# A nanobody against a bacterial nucleotidyltransferase domain

The starting nanobody lies across a helical face and an adjoining strand of its target, a bacterial polymerase beta nucleotidyltransferase domain-containing protein. CDR1 and CDR2 meet the helical face, while CDR3 reaches both surfaces. All structures and binding effects here are computed, not measured.

Target sequence: MSASSREILAELKALLAHRFGEEVQQVMLFGSQSQGTATEDFDYDILVVLQHEYDWRKEKQIINACYHLDLKYDILTDVKVISLNELHSPKGQQPYIVNALQKGMSV

Starting nanobody: QVQLVESGGGLVQVGGSLRLSCVVSGSIFRFFGTGWYRQAPGKRREMVADIDFDGKIDYAGSVKGRFTISRDNAKKTSYLQMNNVKPEDTGVYYCRLRASGTYWGQGTQVTVSS

The two are predicted to dock like this:
């Protein structure tokens, strides 16, 4: 992962922790940006792991908070939200979840 | 299941106007923001305008004052009104829905002729 990607991920984690407290368990960067293989793409694949069950209101709030970084860094955050319980369900076995857990970076 | 379909692109003369539409299938539209992006040949896709479900709007500096984004929740449609167009507005315009994951349309070409 590049130094700028690490800074972006750290800022995102800080923003989400400030807005949502302990509910945000983990923020992970995955895909090409996490592995330092990004060519000229500015897409950032982000997985946000929440402590508890959530509804569309919470999901929307998290996605909108992440959009701050899209504007600040002229990037595209592609944000996925999942709970700890969902991680332990079949939903947690989706290829992008498995990839994020195996090859992603968290702060 | 969610699909975004852009329309309204085409050829327009410098100084002219064009209105793009993005119809979103499904009820998800009313919960999340939509945006318009464009990509000129040889350039990166760039944000043009964004409107969230609360009506908060952001524009790229290059289009502020000339373009207007709006939405119609009943029709599940996001609009981009392009006025006083310039050659640098030429490109493929994409609609984006910012949900859990990002959804994109297939794009509509806008060509500004002198």
């Amino acid at each position: 992962m590049s130094a700028s990607s690490r800074e972006i991920l750290a800022e995102l984690k800080a923003l989400l922790a400030h807005r949502f407290g302990e509910e945000v368990q983990q923020v992970m960067l995955f895909g090409s940006q996490s592995q330092g293989t990004a060519t000229e793409d500015f897409d950032y694949d982000i997985l946000v792991v929440l402590q508890h069950e959530y509804d569309w209101r919470k999901e929307k709030q998290i996605i909108n908070a992440c959009y701050h970084l899209d504007l600040k860094y002229d990037i595209l955050t592609d944000v996925k939200v999942i709970s700890l319980n969902e991680l332990h369900s079949p939903k947690g076995q989706q290829p992008y979840i498995v990839n994020a857990l195996q090859k992603g970076m968290s702060v | 299941q969610v699909q975004l379909v852009e329309s309204g692109g085409g050829l327009v003369q410098v100084g002219g106007s064009l209105r793009l539409s993005c119809v979103v299938s499904g009820s998800i539209f009313r919960f999340f923001g939509t945006g318009w992006y464009r990509q000129a040949p040889g350039k990166r896709r760039e944000m043009v305008a964004d409107i969230d479900f609360d009506g908060k709007i952001d524009y790229a500096g290059s289009v502020k004052g000339r373009f207007t984004i709006s939405r119609d929740n009943a029709k599940k449609t996001s609009y981009l009104q392009m006025n006083n167009v310039k050659p640098e507005d030429t490109g493929v315009y994409y609609c984006r829905l910012r949900a859990s994951g990002t959804y994109w349309g297939q794009g509509t070409q806008v060509t500004v002729s002198s």

Numbering runs sequentially along each chain, not by an antibody scheme. Edits always name nanobody residues, and each variant is made from, and compared with, the best design so far.

## The loops along the helical face

What does Phe32Ala/Arg98Tyr do? In CDR1, Phe32 rests against target Lys60 and Ile63. In CDR3, Arg98 hydrogen-bonds to target Asn64 and lies along Tyr67.

Prediction: Binding is greatly reduced, and the variant has no reliable placement. Losing either the ring or the arginine could be responsible.

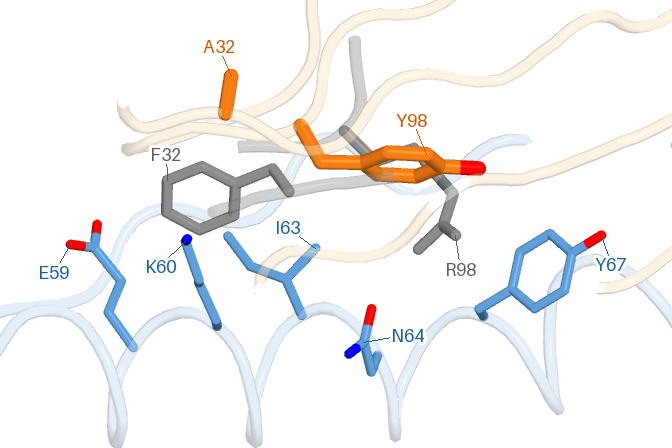
Phe32Ala/Arg98Tyr near target Lys60, Ile63, Asn64 and Tyr67, with old side chains gray, new ones orange and target residues blue. These views use one predicted model apiece and draw its polar contacts as dashes; only those that persist from model to model count as bonds in the text.

How does Asp52Gln/Ala99Ser fare? Asp52 in CDR2 grazes target Asn64, and Ala99 in CDR3 brushes target Ile63 and Val79.

Prediction: Affinity decreases sharply. The model settles on no dependable arrangement, and the two effects cannot be separated here.

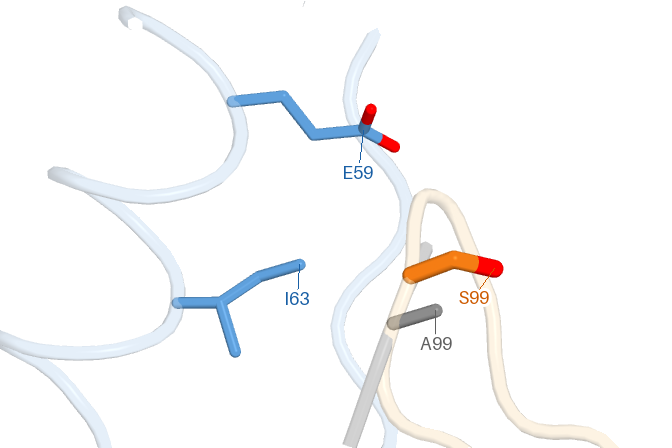
Ala99Ser beside target Glu59 and Ile63.

And Ala99Ser alone, at that light contact with target Ile63 and Val79?

Prediction: The modelled interaction gets much weaker, and its geometry is uncertain. A hydroxyl may be poorly accommodated beside these hydrophobic side chains.

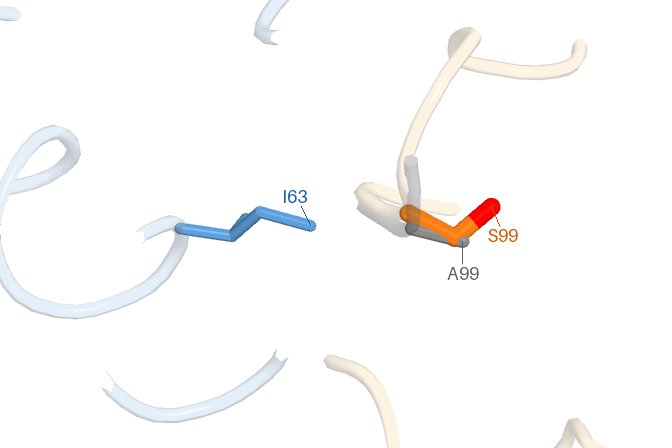
Ala99Ser next to target Ile63.

What follows from Phe53Glu/Arg98Met? Phe53 in CDR2 leans on target Lys60, while Arg98 engages target Asn64 and Tyr67.

Prediction: Binding is strongly reduced, with no trustworthy pose. Methionine cannot replace arginine's hydrogen bond, though the glutamate may also contribute.

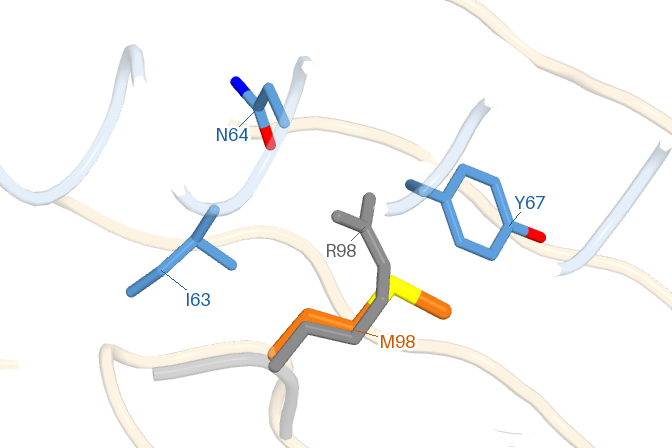
Arg98Met laid onto the earlier design's pose, near target Ile63, Asn64 and Tyr67.

What about Arg30Asn/Ala99Ser? Arg30 in CDR1 has no lasting target contact, and Ala99 sits lightly by target Ile63 and Val79.

Prediction: Affinity decreases, although less than with Ala99Ser alone. The placement is unresolved, so contacts cannot explain that difference.

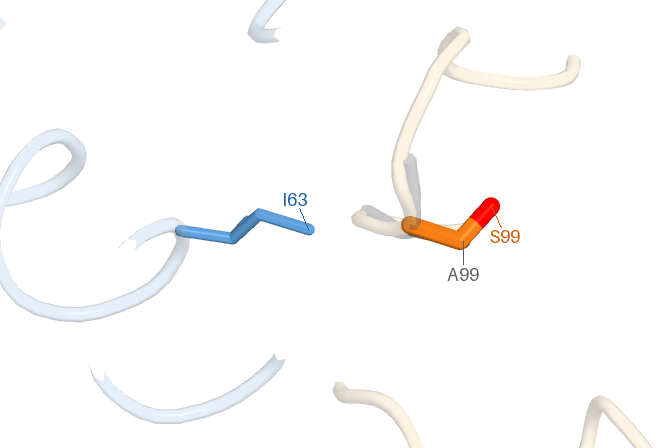
Ala99Ser with target Ile63.

What does Arg98Tyr do by itself, replacing the partner of target Asn64 and Tyr67?

Prediction: Binding is greatly reduced, and no clear pose emerges. A rigid ring probably cannot copy arginine's combination of a flexible stem and a far-reaching hydrogen-bond donor.

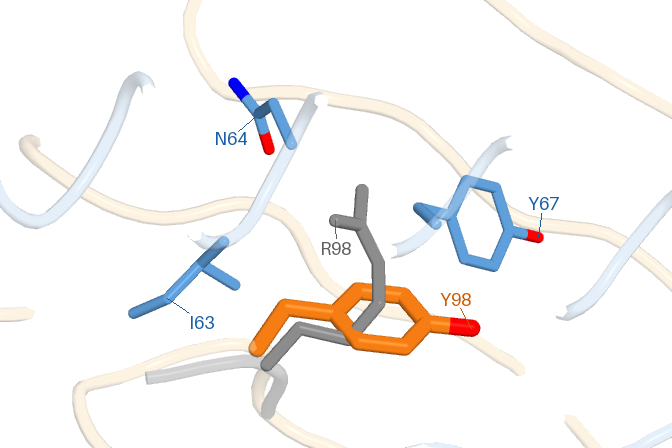
Arg98Tyr laid onto the earlier design's pose, beside target Ile63, Asn64 and Tyr67.

How does Phe31Leu fare, where the CDR1 ring meets target Trp56?

Prediction: The modelled interaction becomes far weaker, without a dependable structure. Leucine is still hydrophobic, which suggests that the tryptophan favors a flat aromatic partner.

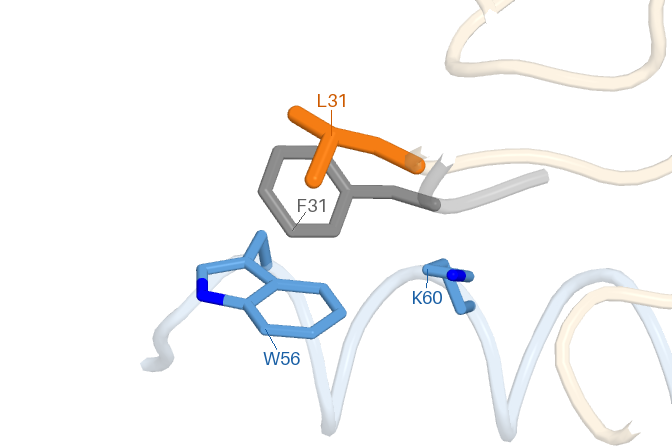
Phe31Leu near target Trp56 and Lys60.

What happens with Phe32Met, at the ring that covers target Lys60 and Ile63?

Prediction: Affinity decreases, and the docking is uncertain. Flexible methionine may cover this surface less well than a broad ring.

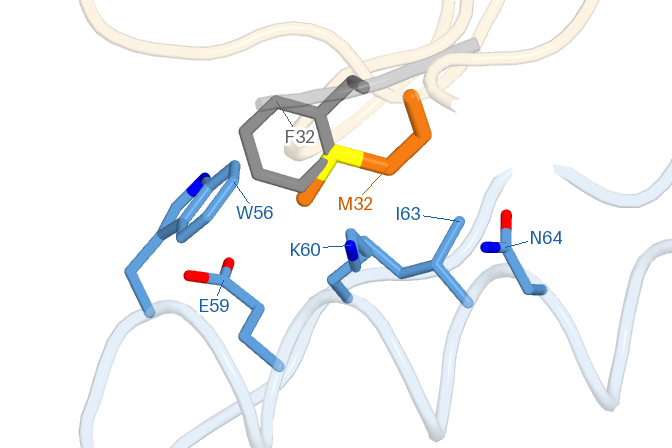
Phe32Met among target Trp56, Glu59, Lys60, Ile63 and Asn64.

## CDR3 at the strand

What does Arg96Gly/Gly101Tyr do? Arg96 forms a salt bridge with target Asp70, touches Leu76 and hydrogen-bonds to the Thr77 backbone. Gly101 pairs backbone to backbone with target Val79.

Prediction: Binding is severely reduced, and the model cannot place the variant reliably. Glycine removes the arginine's side-chain contacts, and tyrosine may crowd the backbone pairing. None of the variants so far is kept.

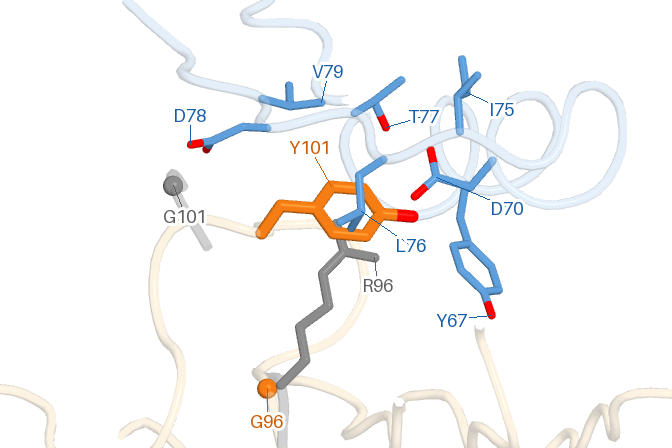
Arg96Gly/Gly101Tyr laid onto the earlier design's pose, near target Asp70, Leu76, Thr77 and Val79.

What about Thr102Ser, where the nanobody backbone hydrogen-bonds to target Asp78?

Prediction: Affinity increases, and this becomes the best design so far. Ser102 bonds to Asp78 through its side chain, perhaps because the hydroxyl turns more freely without threonine's methyl. Nanobody Asp52 gains a salt bridge with target Lys60, and Ser100 now bonds to target Glu59 through its backbone instead of its side chain. Phe32 loses contact with target Ile63, and Arg96 with target Leu76.

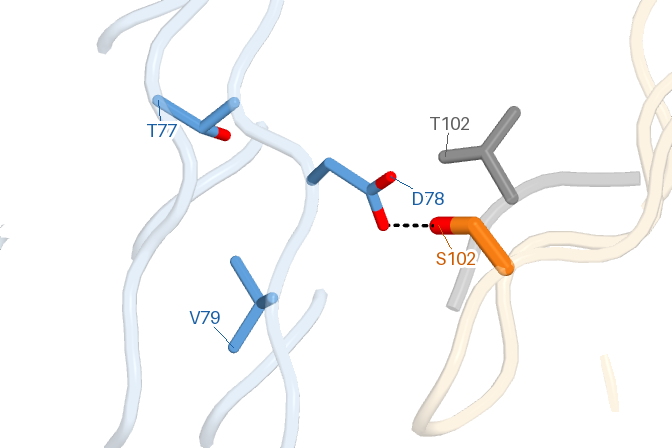
Thr102Ser beside target Thr77, Asp78 and Val79.

## CDR2 and the neighbouring loops

How does Gly33Ala/Lys56Ser/Asp58Tyr fare? Gly33 in CDR1 and Lys56 in CDR2 make no steady target contact, while Asp58 in CDR2 skims target Tyr67 and Leu71.

Prediction: Binding is improved, and all three edits carry forward. Tyr58 settles against target Leu71, Ala33 grazes target Lys60, and Ser56 still makes no steady contact. The Phe31 backbone gains a hydrogen bond to Lys60, while Asp52 loses one to target Asn64. A ring plausibly suits leucine better than a carboxylate does, but no edit is isolated.

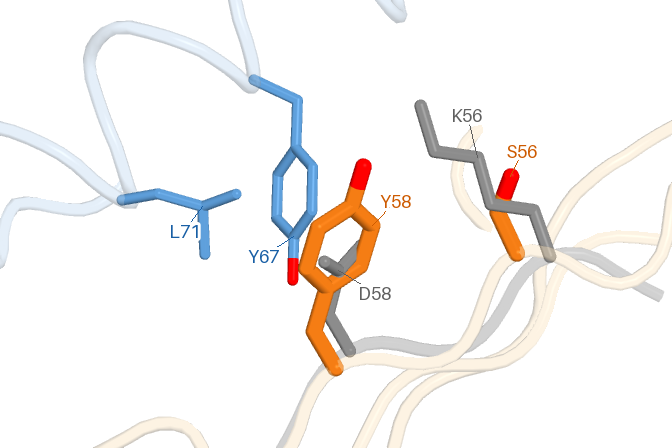
Asp58Tyr and Lys56Ser, with target Tyr67 and Leu71.

What follows from Phe32Ile/Gly101Asp/Ser102Tyr? Phe32 now rests on target Trp56, Glu59 and Lys60. Gly101 pairs with target Val79, and Ser102 bonds to target Asp78.

Prediction: The modelled interaction gets much weaker, with no credible pose. The lost CDR1 ring, added bulk at the strand or a new acid near Asp78 could each matter.

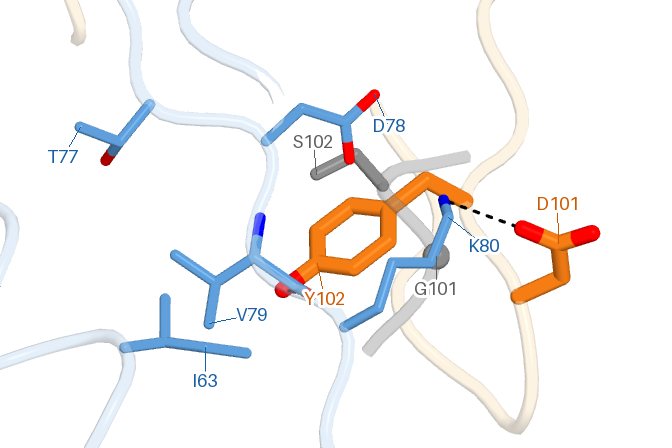
Gly101Asp/Ser102Tyr near target Thr77, Asp78, Val79 and Lys80.

What does Arg98Pro do at the contact with target Asn64 and Tyr67?

Prediction: Affinity decreases steeply, and the pose is undetermined. Like the other replacements here, proline lacks arginine's long, charged side chain, and it may also distort CDR3.

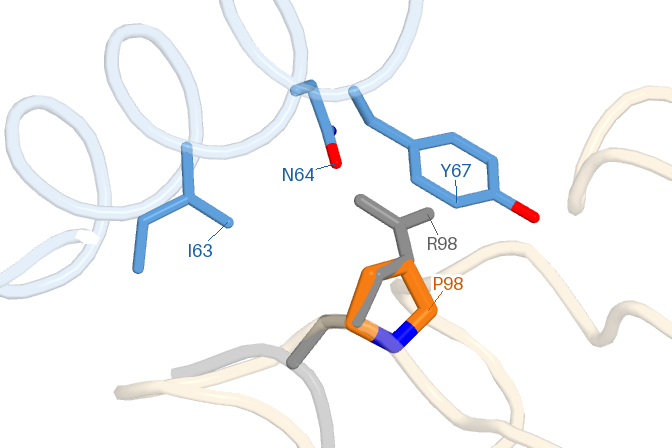
Arg98Pro near target Ile63, Asn64 and Tyr67.

What about Phe53Gln/Tyr58His? Phe53 now lies against target Trp56 and Lys60, and Tyr58 against target Leu71.

Prediction: The modelled interaction gets stronger, and both edits are kept. Gln53 hydrogen-bonds to Lys60, His58 maintains the Leu71 contact, and nanobody Arg98 gains contact with target Ile63. An amide may suit the lysine's tip, though either edit could account for the gain.

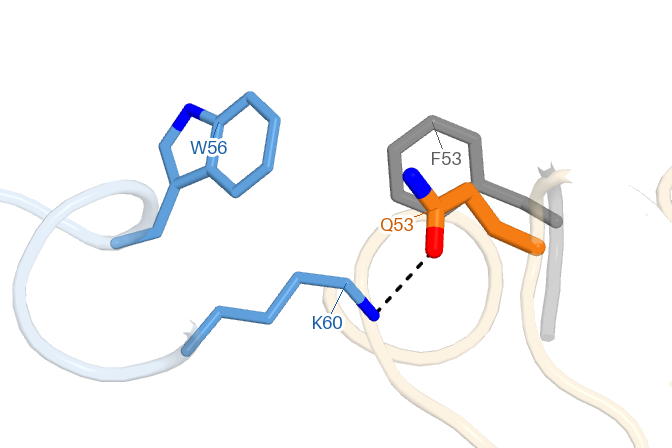
Phe53Gln beside target Trp56 and Lys60.

## CDR1 at the helical face

How does Phe32Leu fare, where the ring spans target Trp56, Glu59 and Lys60?

Prediction: Binding is reduced. Leu32 only brushes Lys60. Nanobody Arg98 loses target Ile63, and Ser100 loses its backbone bond to Glu59 and its packing against target Val81. The ring therefore seems to help seat CDR3 too.

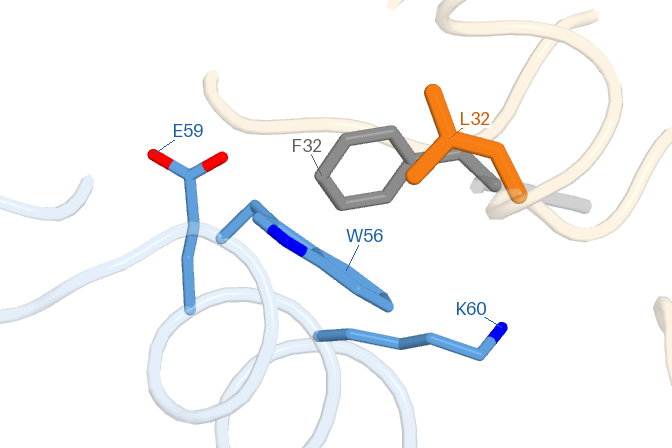
Phe32Leu with target Trp56, Glu59 and Lys60.

And Phe32Tyr/Ser102Glu, which alters that same ring and the serine bonded to target Asp78?

Prediction: Affinity decreases greatly. Tyr32 bonds to target Glu59 and still touches Lys60, but Glu102 puts a negative charge close to Asp78. The backbone bonds from Phe31 to Lys60 and from Ser100 to Glu59 disappear, as does Arg98's contact with target Ile63. Repulsion is a likely cause, although tyrosine is not tested alone.

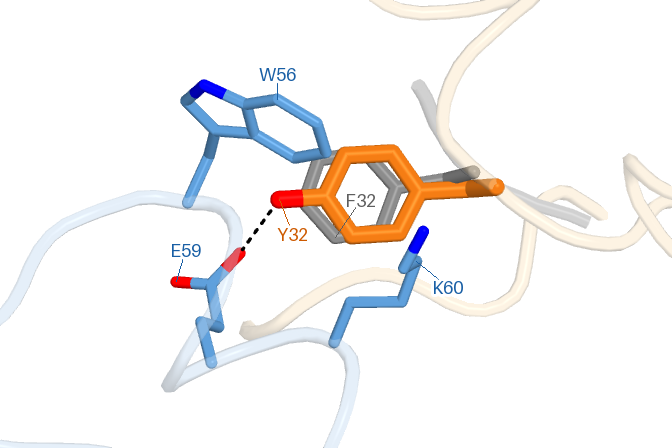
Phe32Tyr near target Trp56, Glu59 and Lys60.

## What the target favors

The best design overall is Gly33Ala/Phe53Gln/Lys56Ser/Asp58His/Thr102Ser. Its predicted binding is greatly improved over the start, and its interface is modelled with confidence.

Final nanobody: QVQLVESGGGLVQVGGSLRLSCVVSGSIFRFFATGWYRQAPGKRREMVADIDQDGSIHYAGSVKGRFTISRDNAKKTSYLQMNNVKPEDTGVYYCRLRASGSYWGQGTQVTVSS

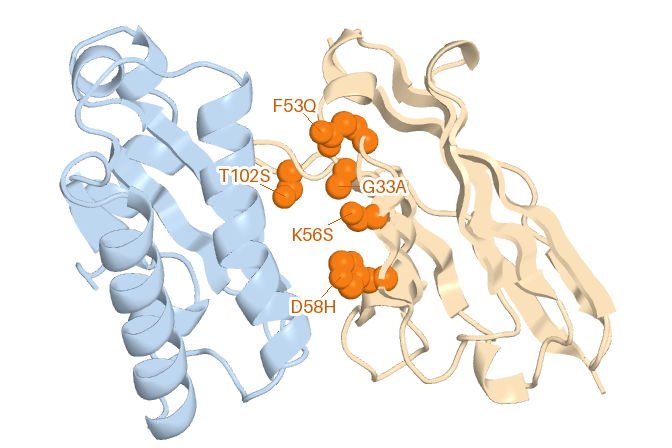
The whole final complex, with the target pale blue, the nanobody pale orange and side chains that differ from the start as orange spheres.

On the helical face, the predictions favor phenylalanine at nanobody positions 31 and 32, by target Trp56 and Lys60. They also favor Arg98, which spans target Ile63, Asn64 and Tyr67. In the best design, nanobody Asp52 and Gln53 give target Lys60 polar partners, Asp52 again bonds to target Asn64, and a ring at position 58 covers target Leu71.

At the strand, the predictions favor small side chains: Ala99, Gly101 for backbone pairing with target Val79, and Ser102 for bonding to target Asp78. Nanobody Arg96 and Ser100 hold the target backbone at Thr77 and Val81, while framework Tyr37 and Trp104 cover target Leu76.

The predictions argue against aliphatic replacements at nanobody positions 31 and 32, replacing Arg98, and adding a hydroxyl at 99. Bulky or acidic residues at 101 and 102 also look unfavorable, though they appear only in combined edits.